# Designing a nanobody against a tissue inhibitor of metalloproteinase

The target is a tissue inhibitor of metalloproteinase from Pseudomonadota.

Target sequence: MQWTNVWRASCLLAVTTACAFGAARADDPVRVSGYFCGAKKDQIAFLQREAAGDTGEIAANTVNKAAGKQTCAFFLPAQAIAMNDQTVISDGIVYKVQSFVFLPEKVERWTGTHFGSMRSTKPVREL

Starting nanobody, numbered sequentially: QVQLVESGGGLVQAGGSLRLSCAASGSISSVNAMGWYRQAPGKERELVAAIFSDGVTVYADSVKGRFTISRDNAKNTVYLQMNSLKPEDTAVYYCNFREFDFARLNRRNYDYWGKGTPVTVSS

Here is the predicted structure of the unmutated complex.
Amino acid sequence: MQWTNVWRASCLLAVTTACAFGAARADDPVRVSGYFCGAKKDQIAFLQREAAGDTGEIAANTVNKAAGKQTCAFFLPAQAIAMNDQTVISDGIVYKVQSFVFLPEKVERWTGTHFGSMRSTKPVREL
Amino acid sequence: QVQLVESGGGLVQAGGSLRLSCAASGSISSVNAMGWYRQAPGKERELVAAIFSDGVTVYADSVKGRFTISRDNAKNTVYLQMNSLKPEDTAVYYCNFREFDFARLNRRNYDYWGKGTPVTVSS
């Protein structure tokens, strides 16, 4: 129990890289599509635009312009492994974000949803 | 048309309990989140609790330990068990559903709101 370096050293070595691998929590890949952003903060900003009533396209364009790069984009169906999730509350809106590692490139991207917006209700004419 | 219908509100003494329910009528697909907001007179609407399709729950600090949120996906219904009620819990309680699906190519992601159910907690 006490002096086997293997367990304790492995955990310490992996601290900054998400102990035992963010990728090592891999379940079977799932099929995902839609808007993803390259960074968690960009995905939260994207969702803030959607909660304010923007379409996904307008939200992505707004975040990309502010970031000075193509951080948010729409993705056709791809295989990905679900990774980290986080919940953030801001101004009464709940933002739930989750990262996915896209295959085969192993690129991590963020997506998510918001909850509690009074500005993203279904338009009457679209019924 | 989708309608959310709240029930279970009313008048209760401080320390008492109420159980709120909210069910969707009509067709709503890919319900990712369900939950409750409340609004007291002269105040802004505030989050009470939310529950996501993966089971993750969120509670306002003011209700943690006293309120419990749950959902029945087959019935598209969300519940709020409110215990140890206080006068400051007096408000109109609104249910909110969030439509969202990671797998949809052409998604329309909407919030749906109920009309509200009043809760009064007397001291």
């Amino acid at each position: 129990m006490q002096w086997t370096n293997v367990w304790r050293a492995s955990c310490l070595l992996a601290v900054t890289t998400a102990c035992a691998f963010g990728a090592a929590r891999a379940d079977d890949p799932v099929r995902v599509s839609g808007y993803f952003c390259g960074a968690k903060k960009d995905q939260i900003a994207f969702l803030q635009r959607e909660a304010a009533g923007d379409t996904g396209e307008i939200a992505a364009n707004t975040v990309n312009k502010a970031a000075g790069k193509q951080t948010c984009a729409f993705f056709l169906p791809a295989q990905a492994i679900a990774m980290n999730d986080q919940t953030v509350i801001s101004d009464g809106i709940v933002y739930k974000v989750q990262s996915f590692v896209f295959l085969p490139e192993k690129v991590e991207r963020w997506t998510g949803t918001h909850f509690g917006s009074m500005r993203s209700t279904k338009p009457v004419r679209e019924l | 048309q989708v309608q959310l219908v709240e029930s279970g509100g009313g008048l209760v003494q401080a320390g008492g309990s109420l159980r709120l329910s909210c069910a969707a009528s009509g067709s709503i697909s890919s319900v990712n989140a369900m939950g409750w907001y409340r609004q007291a007179p002269g105040k802004e609407r505030e989050l009470v609790a939310a529950i996501f399709s993966d089971g993750v729950t969120v509670y306002a600090d003011s209700v943690k330990g006293r309120f419990t949120i749950s959902r029945d996906n087959a019935k598209n219904t969300v519940y709020l068990q409110m215990n140890s009620l206080k006068p400051e819990d007096t408000a109109v309680y609104y249910c909110n559903f969030r439509e969202f699906d990671f797998a949809r190519l052409n998604r329309r992601n909407y919030d749906y709101w109920g009309k509200g159910t009043p809760v009064t907690v007397s001291s």

However plausible, the structures and binding effects here are computed, not measured.

## The CDR3 loop and its surroundings

In the starting binder, our first baseline, Phe102 rests on target Thr111 and pairs backbones with target Ser33, while Asp111 hydrogen-bonds to target Gly116, Ser117 and Ser120. Do Phe102Met and Asp111Asn together bring a gain of affinity?

No, predicted affinity falls sharply. Met102 meets target Phe100 but loses the backbone bond, Asn111 keeps no lasting contact, and the binder shifts. Losing the aspartate's hydrogen bonds is a likely cause, though this trial cannot separate the substitutions.

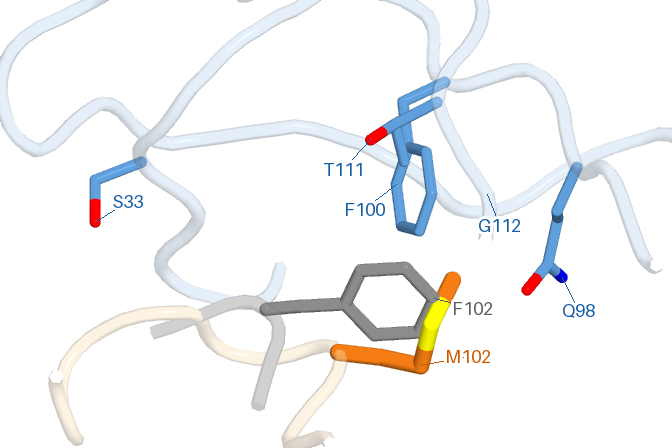
Phe102Met, with the old side chain gray, the new one orange, and target residues including Ser33, Phe100 and Thr111 blue. Dashes in these pictures mark polar contacts in a single prediction; the text counts only contacts that most of the models share.

Binder Arg104 hydrogen-bonds through its backbone to target Ser33. Does Arg104Ile weaken or strengthen binding?

It greatly weakens predicted binding, and no reliable bound arrangement emerges. Isoleucine branches close to the backbone, so it may disfavor the loop shape that presents this bond.

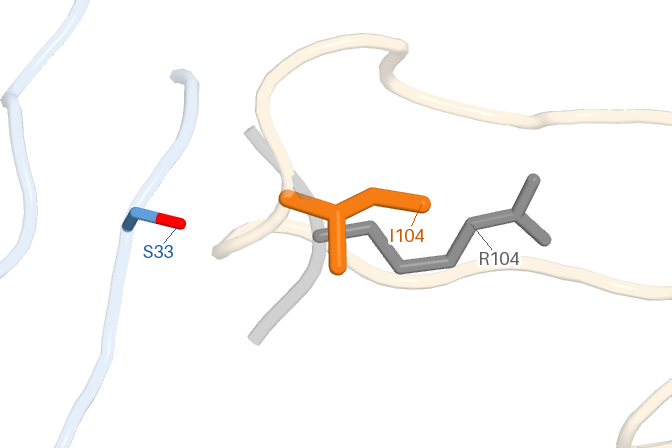
Arg104Ile, overlaid on the baseline pose, beside target Ser33.

Binder Phe97 only grazes target Phe115. If you tried Phe97Tyr, what would you anticipate?

The prediction is a steep decline, with the binder's placement left uncertain. So slight a contact does not explain this; perhaps the added hydroxyl disturbs the nanobody's own packing.

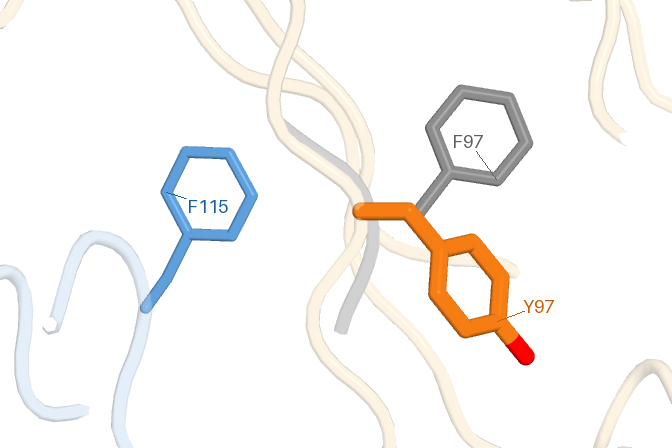
Phe97Tyr, overlaid on the baseline pose, beside target Phe115.

Binder Gly35, in CDR1, brushes target Phe115, and binder Arg107 brushes target Tyr35. Do Gly35Ala and Arg107Tyr give better affinity than the baseline has?

No, computed affinity is far poorer, and there is no dependable pose. An added methyl could crowd the fold, or the lost charge could matter, but neither substitution can be singled out.

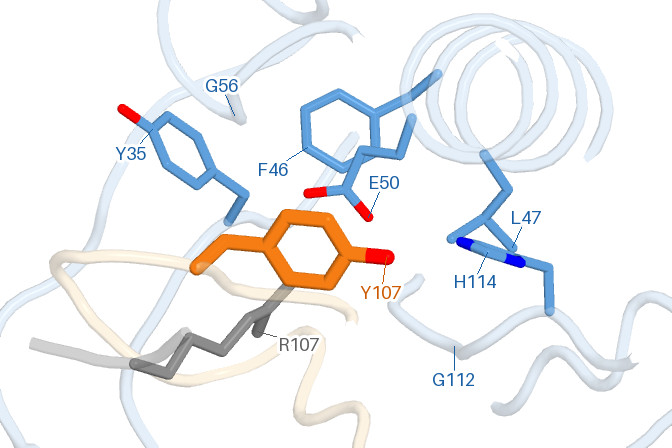
Arg107Tyr, overlaid on the baseline pose, near target Tyr35, Phe46 and Glu50.

Return to binder Asp111 and its bonds to target Gly116, Ser117 and Ser120. If Asp111Arg were the only difference from the baseline, would binding remain the same?

No, it is predicted to drop greatly, with no convincing complex. A long, positive side chain probably cannot replace a compact hydrogen-bond acceptor against this target loop.

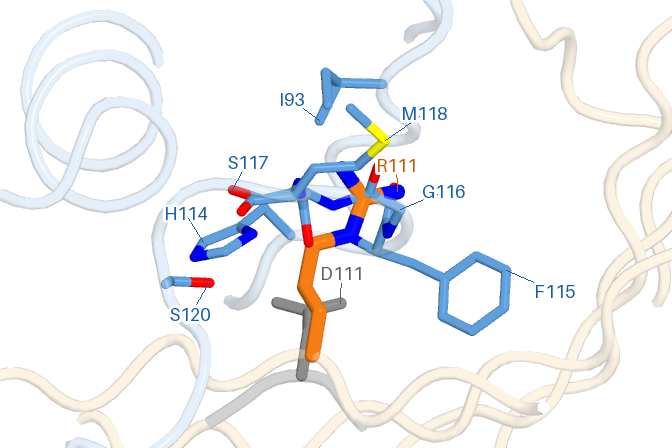
Asp111Arg, overlaid on the baseline pose, near target Gly116, Ser117 and Ser120.

Binder Arg98 hydrogen-bonds to target Thr113, His114 and Ser120, and lies against His114 and Phe115. Is Arg98Lys a gain-of-affinity substitution?

Yes, predicted affinity improves, and Lys98 joins the baseline. It keeps the packing and the bonds to His114 but gives up those to Thr113 and Ser120, while binder Tyr37 stops leaning on target Gly92. The smaller charged tip may fit with less strain: more hydrogen bonds need not mean a better design.

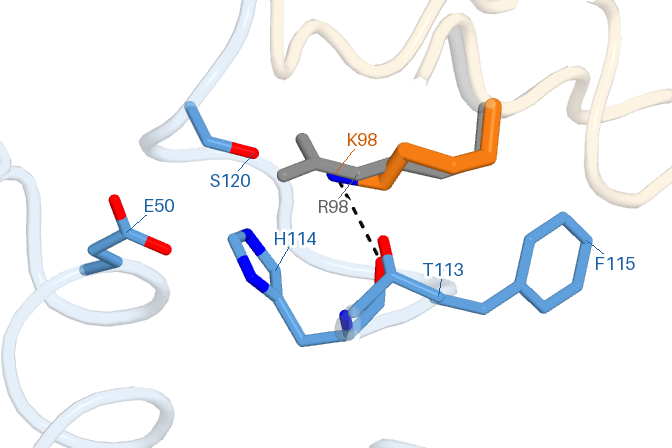
Arg98Lys among target Thr113, His114, Phe115 and Ser120.

Binder Ser53, in CDR2, scarcely reaches target Met1, and binder Leu105 sits against target Leu76 and Pro77. Do Ser53Thr and Leu105Tyr weaken or strengthen binding?

Neither; modelled binding is about steady, and the baseline stays. Thr53 has no persistent contact, while Tyr105 covers the same two residues and adds a backbone bond to target Ser33. This patch seems to accept either side chain, unless the two substitutions offset each other.

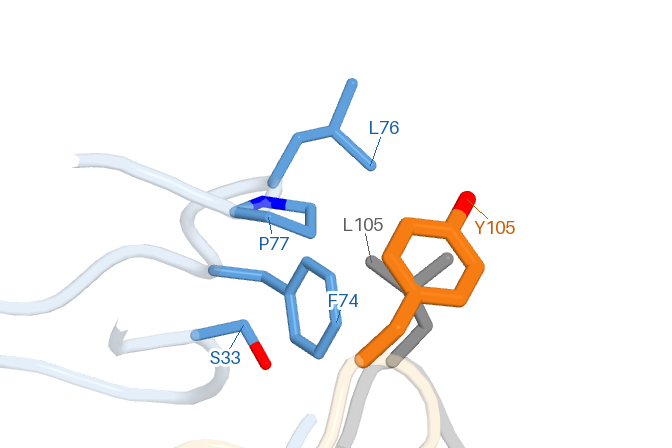
Leu105Tyr near target Ser33, Phe74, Leu76 and Pro77.

Binder Tyr110 lies along target Thr121, Lys122 and Pro123. What would you expect from Tyr110Phe?

Predicted binding declines. The ring retains only Pro123 and the pose shifts, costing binder Val56 its contact with target Lys96, and binder Lys98 part of its hold on target His114. The hydroxyl may help seat the ring, and with it the whole loop.

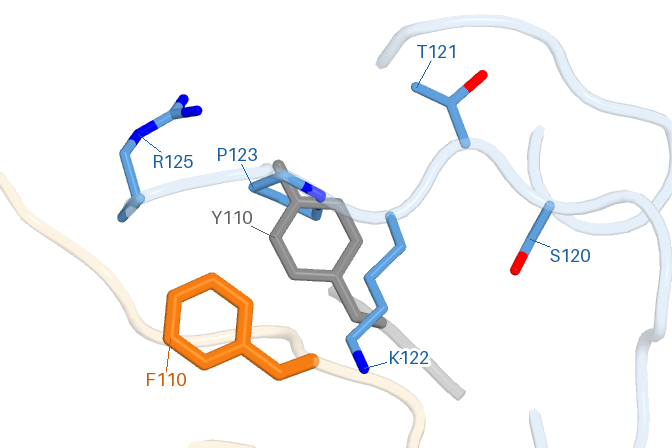
Tyr110Phe beside target Thr121, Lys122 and Pro123.

Next door, binder Asn109 hydrogen-bonds to Glu50 on a target helix. Does Asn109Phe give better affinity than the baseline has?

No, expected affinity is much poorer, and the binder cannot be placed with confidence. A phenyl ring offers glutamate no hydrogen bond, and its bulk probably fits badly here.

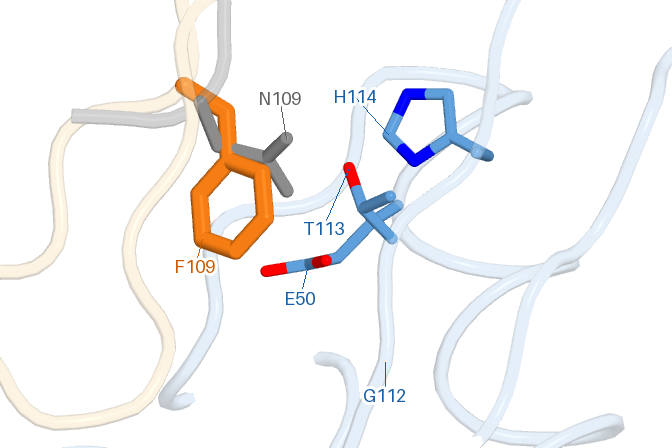
Asn109Phe, overlaid on the baseline pose, near target Glu50 and His114.

## CDR2 and CDR3 along the target's strands

Binder Asp54 forms a salt bridge with target Lys96, touches target Trp3 and sits near the like-charged target Asp85. If Asp54Glu were the only change, would binding remain the same?

No, computed binding decreases greatly. The salt bridge and the nearby like charge both remain, but the Trp3 contact goes, as do binder Val56's contact with Lys96 and one bond from binder Lys98 to target His114. Charge alone is apparently insufficient, and the extra carbon may push neighboring residues out of place.

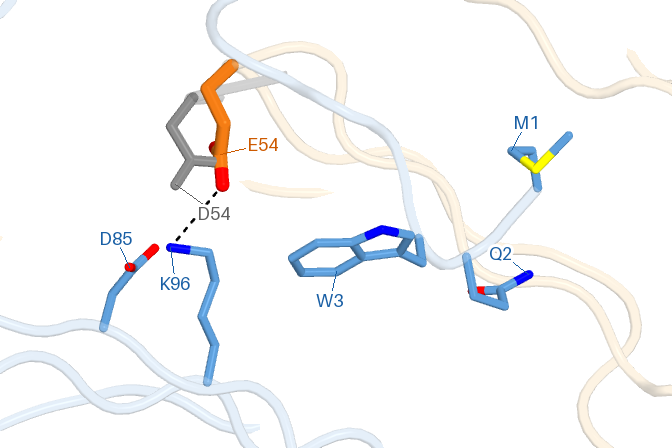
Asp54Glu near target Trp3, Asp85 and Lys96.

Binder Phe52 rests on target Val94 and Lys96, while binder Phe102 now contacts target Phe100 and Thr111 and pairs backbones with Ser33. Do Phe52Tyr and Phe102Leu together bring a gain of affinity?

Yes, predicted affinity improves, and both enter the baseline. Each keeps its predecessor's contacts, and binder Ala103 loses a backbone bond to target Ser33. The contacts do not explain the gain, and neither substitution can take the credit alone.

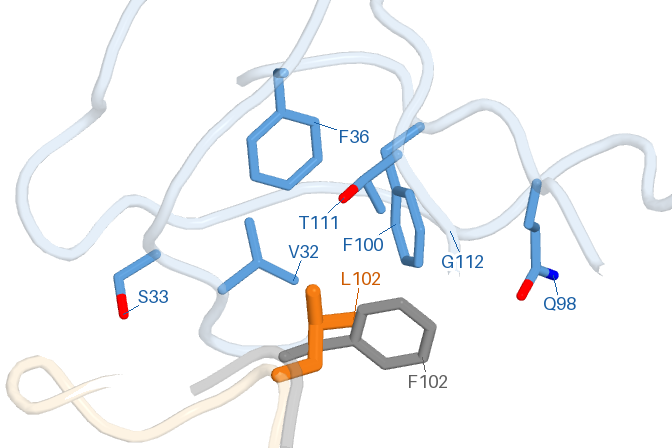
Phe102Leu near target Ser33, Phe100 and Thr111.

The binder's new Tyr52 covers target Val94 and Lys96. Does Tyr52Pro weaken or strengthen binding?

It severely weakens modelled binding. Proline hardly reaches Lys96, and binder Val56 loses that contact too. The likely cause is the missing aromatic surface, possibly compounded by proline's constraint on the backbone.

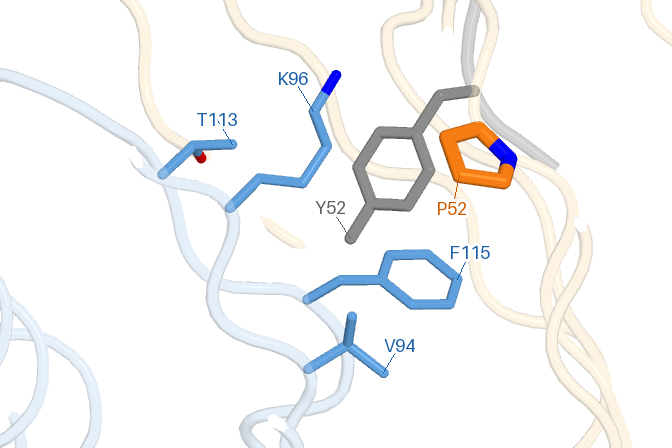
Tyr52Pro near target Val94, Lys96 and Phe115.

Consider binder Asp54 again, attracted by target Lys96 and close to target Asp85. If you tried Asp54Asn, what would you anticipate?

A large decline is predicted. Asparagine removes the like-charge pairing but also the salt bridge, and only skims Lys96. Taken with the glutamate result, this suggests that the position needs both negative charge and short reach.

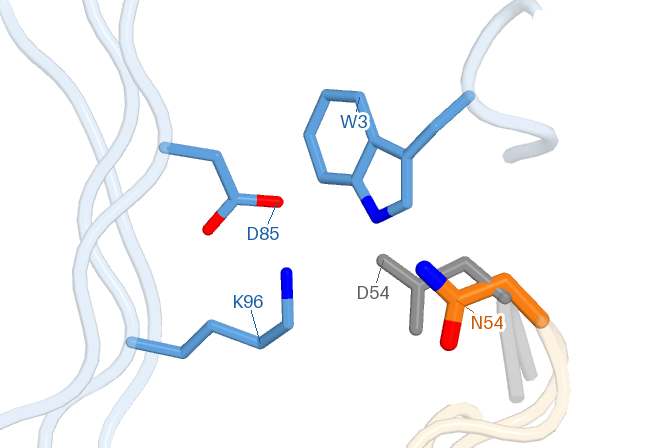
Asp54Asn near target Trp3, Asp85 and Lys96.

Binder Tyr52 still lies on target Val94 and Lys96, and the backbone of binder Arg104 still bonds to target Ser33. Do Tyr52Phe and Arg104Ile give better affinity than the baseline has?

No, predicted affinity is far poorer. Phe52 keeps both contacts, whereas Ile104 loses the bond and merely brushes target Arg31. Isoleucine is the likelier cause, since it did harm alone earlier, and the value of the Tyr52 hydroxyl remains unsettled.

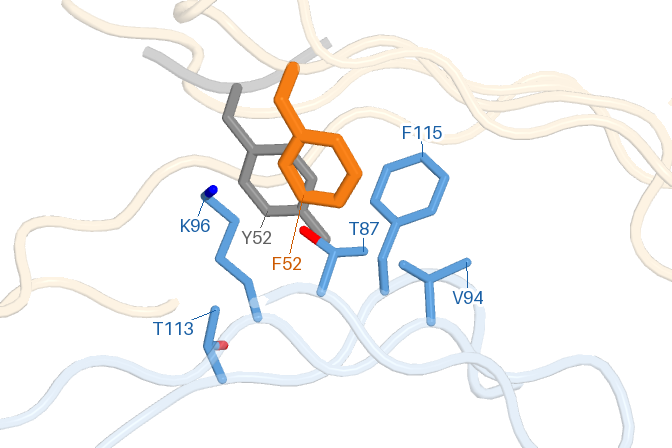
Tyr52Phe near target Thr87, Val94 and Lys96.

## The base of CDR3

Binder Asn96 touches target Phe115 and hydrogen-bonds to the backbone of target Gly116. If Asn96Thr were the only difference from the baseline, would binding remain the same?

No, it is expected to decrease. Thr96 still meets Phe115 but loses the bond, probably because its polar group cannot reach as far. Binder Tyr37 and Leu102 also lose their packing against target Phe115 and Thr111, respectively, and binder Lys98 loses a bond to target His114.

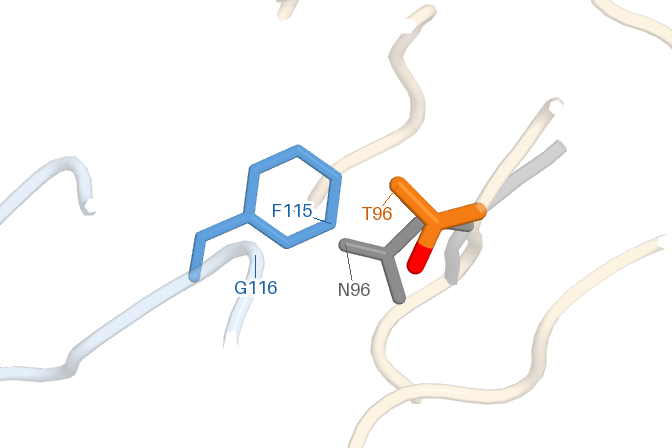
Asn96Thr beside target Phe115 and Gly116.

## The whole interface

The best design carries Phe52Tyr, Arg98Lys and Phe102Leu. It is predicted to bind far better than the starting nanobody, with a confidently modelled interface.

Final sequence: QVQLVESGGGLVQAGGSLRLSCAASGSISSVNAMGWYRQAPGKERELVAAIYSDGVTVYADSVKGRFTISRDNAKNTVYLQMNSLKPEDTAVYYCNFKEFDLARLNRRNYDYWGKGTPVTVSS

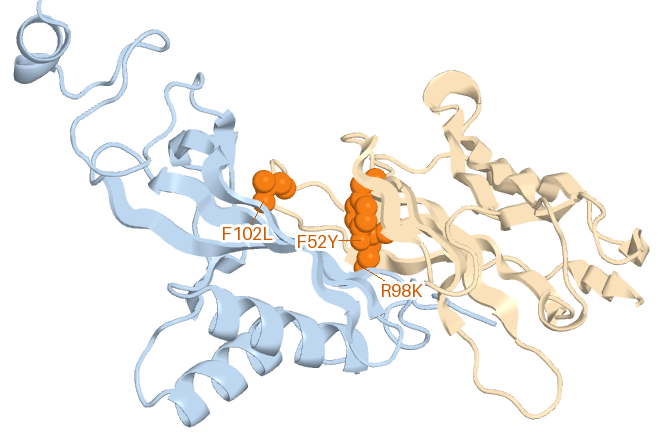
The final complex, with the target pale blue, the binder pale orange and the side chains that differ from the start as orange spheres.

What does this target want from a binder? The predictions favor a close fit around its stretch from His114 to Ser120. On the binder, that means lysine over arginine at 98, with Asn96 and Asp111 bonding to the target's backbone. Framework Tyr37 and Trp113 add aromatic packing and hydrogen bonds there, though neither is varied.

Around target Val94 and Lys96, the predictions favor an aromatic ring at binder position 52 and a short, negative aspartate at 54. Elsewhere they favor hydrophobic Leu102, in combination with Tyr52, along with polar Asn109 facing target Glu50 and Tyr110 along target Thr121 to Pro123. Binder positions 53 and 105 appear more tolerant.

They disfavor isoleucine at 104, proline at 52, a phenyl ring at 109, arginine at 111 and the pairing of Ala35 with Tyr107. Even conservative changes call for care, since an extra carbon at 54, an added hydroxyl at 97 and a missing one at 110 each lower predicted binding.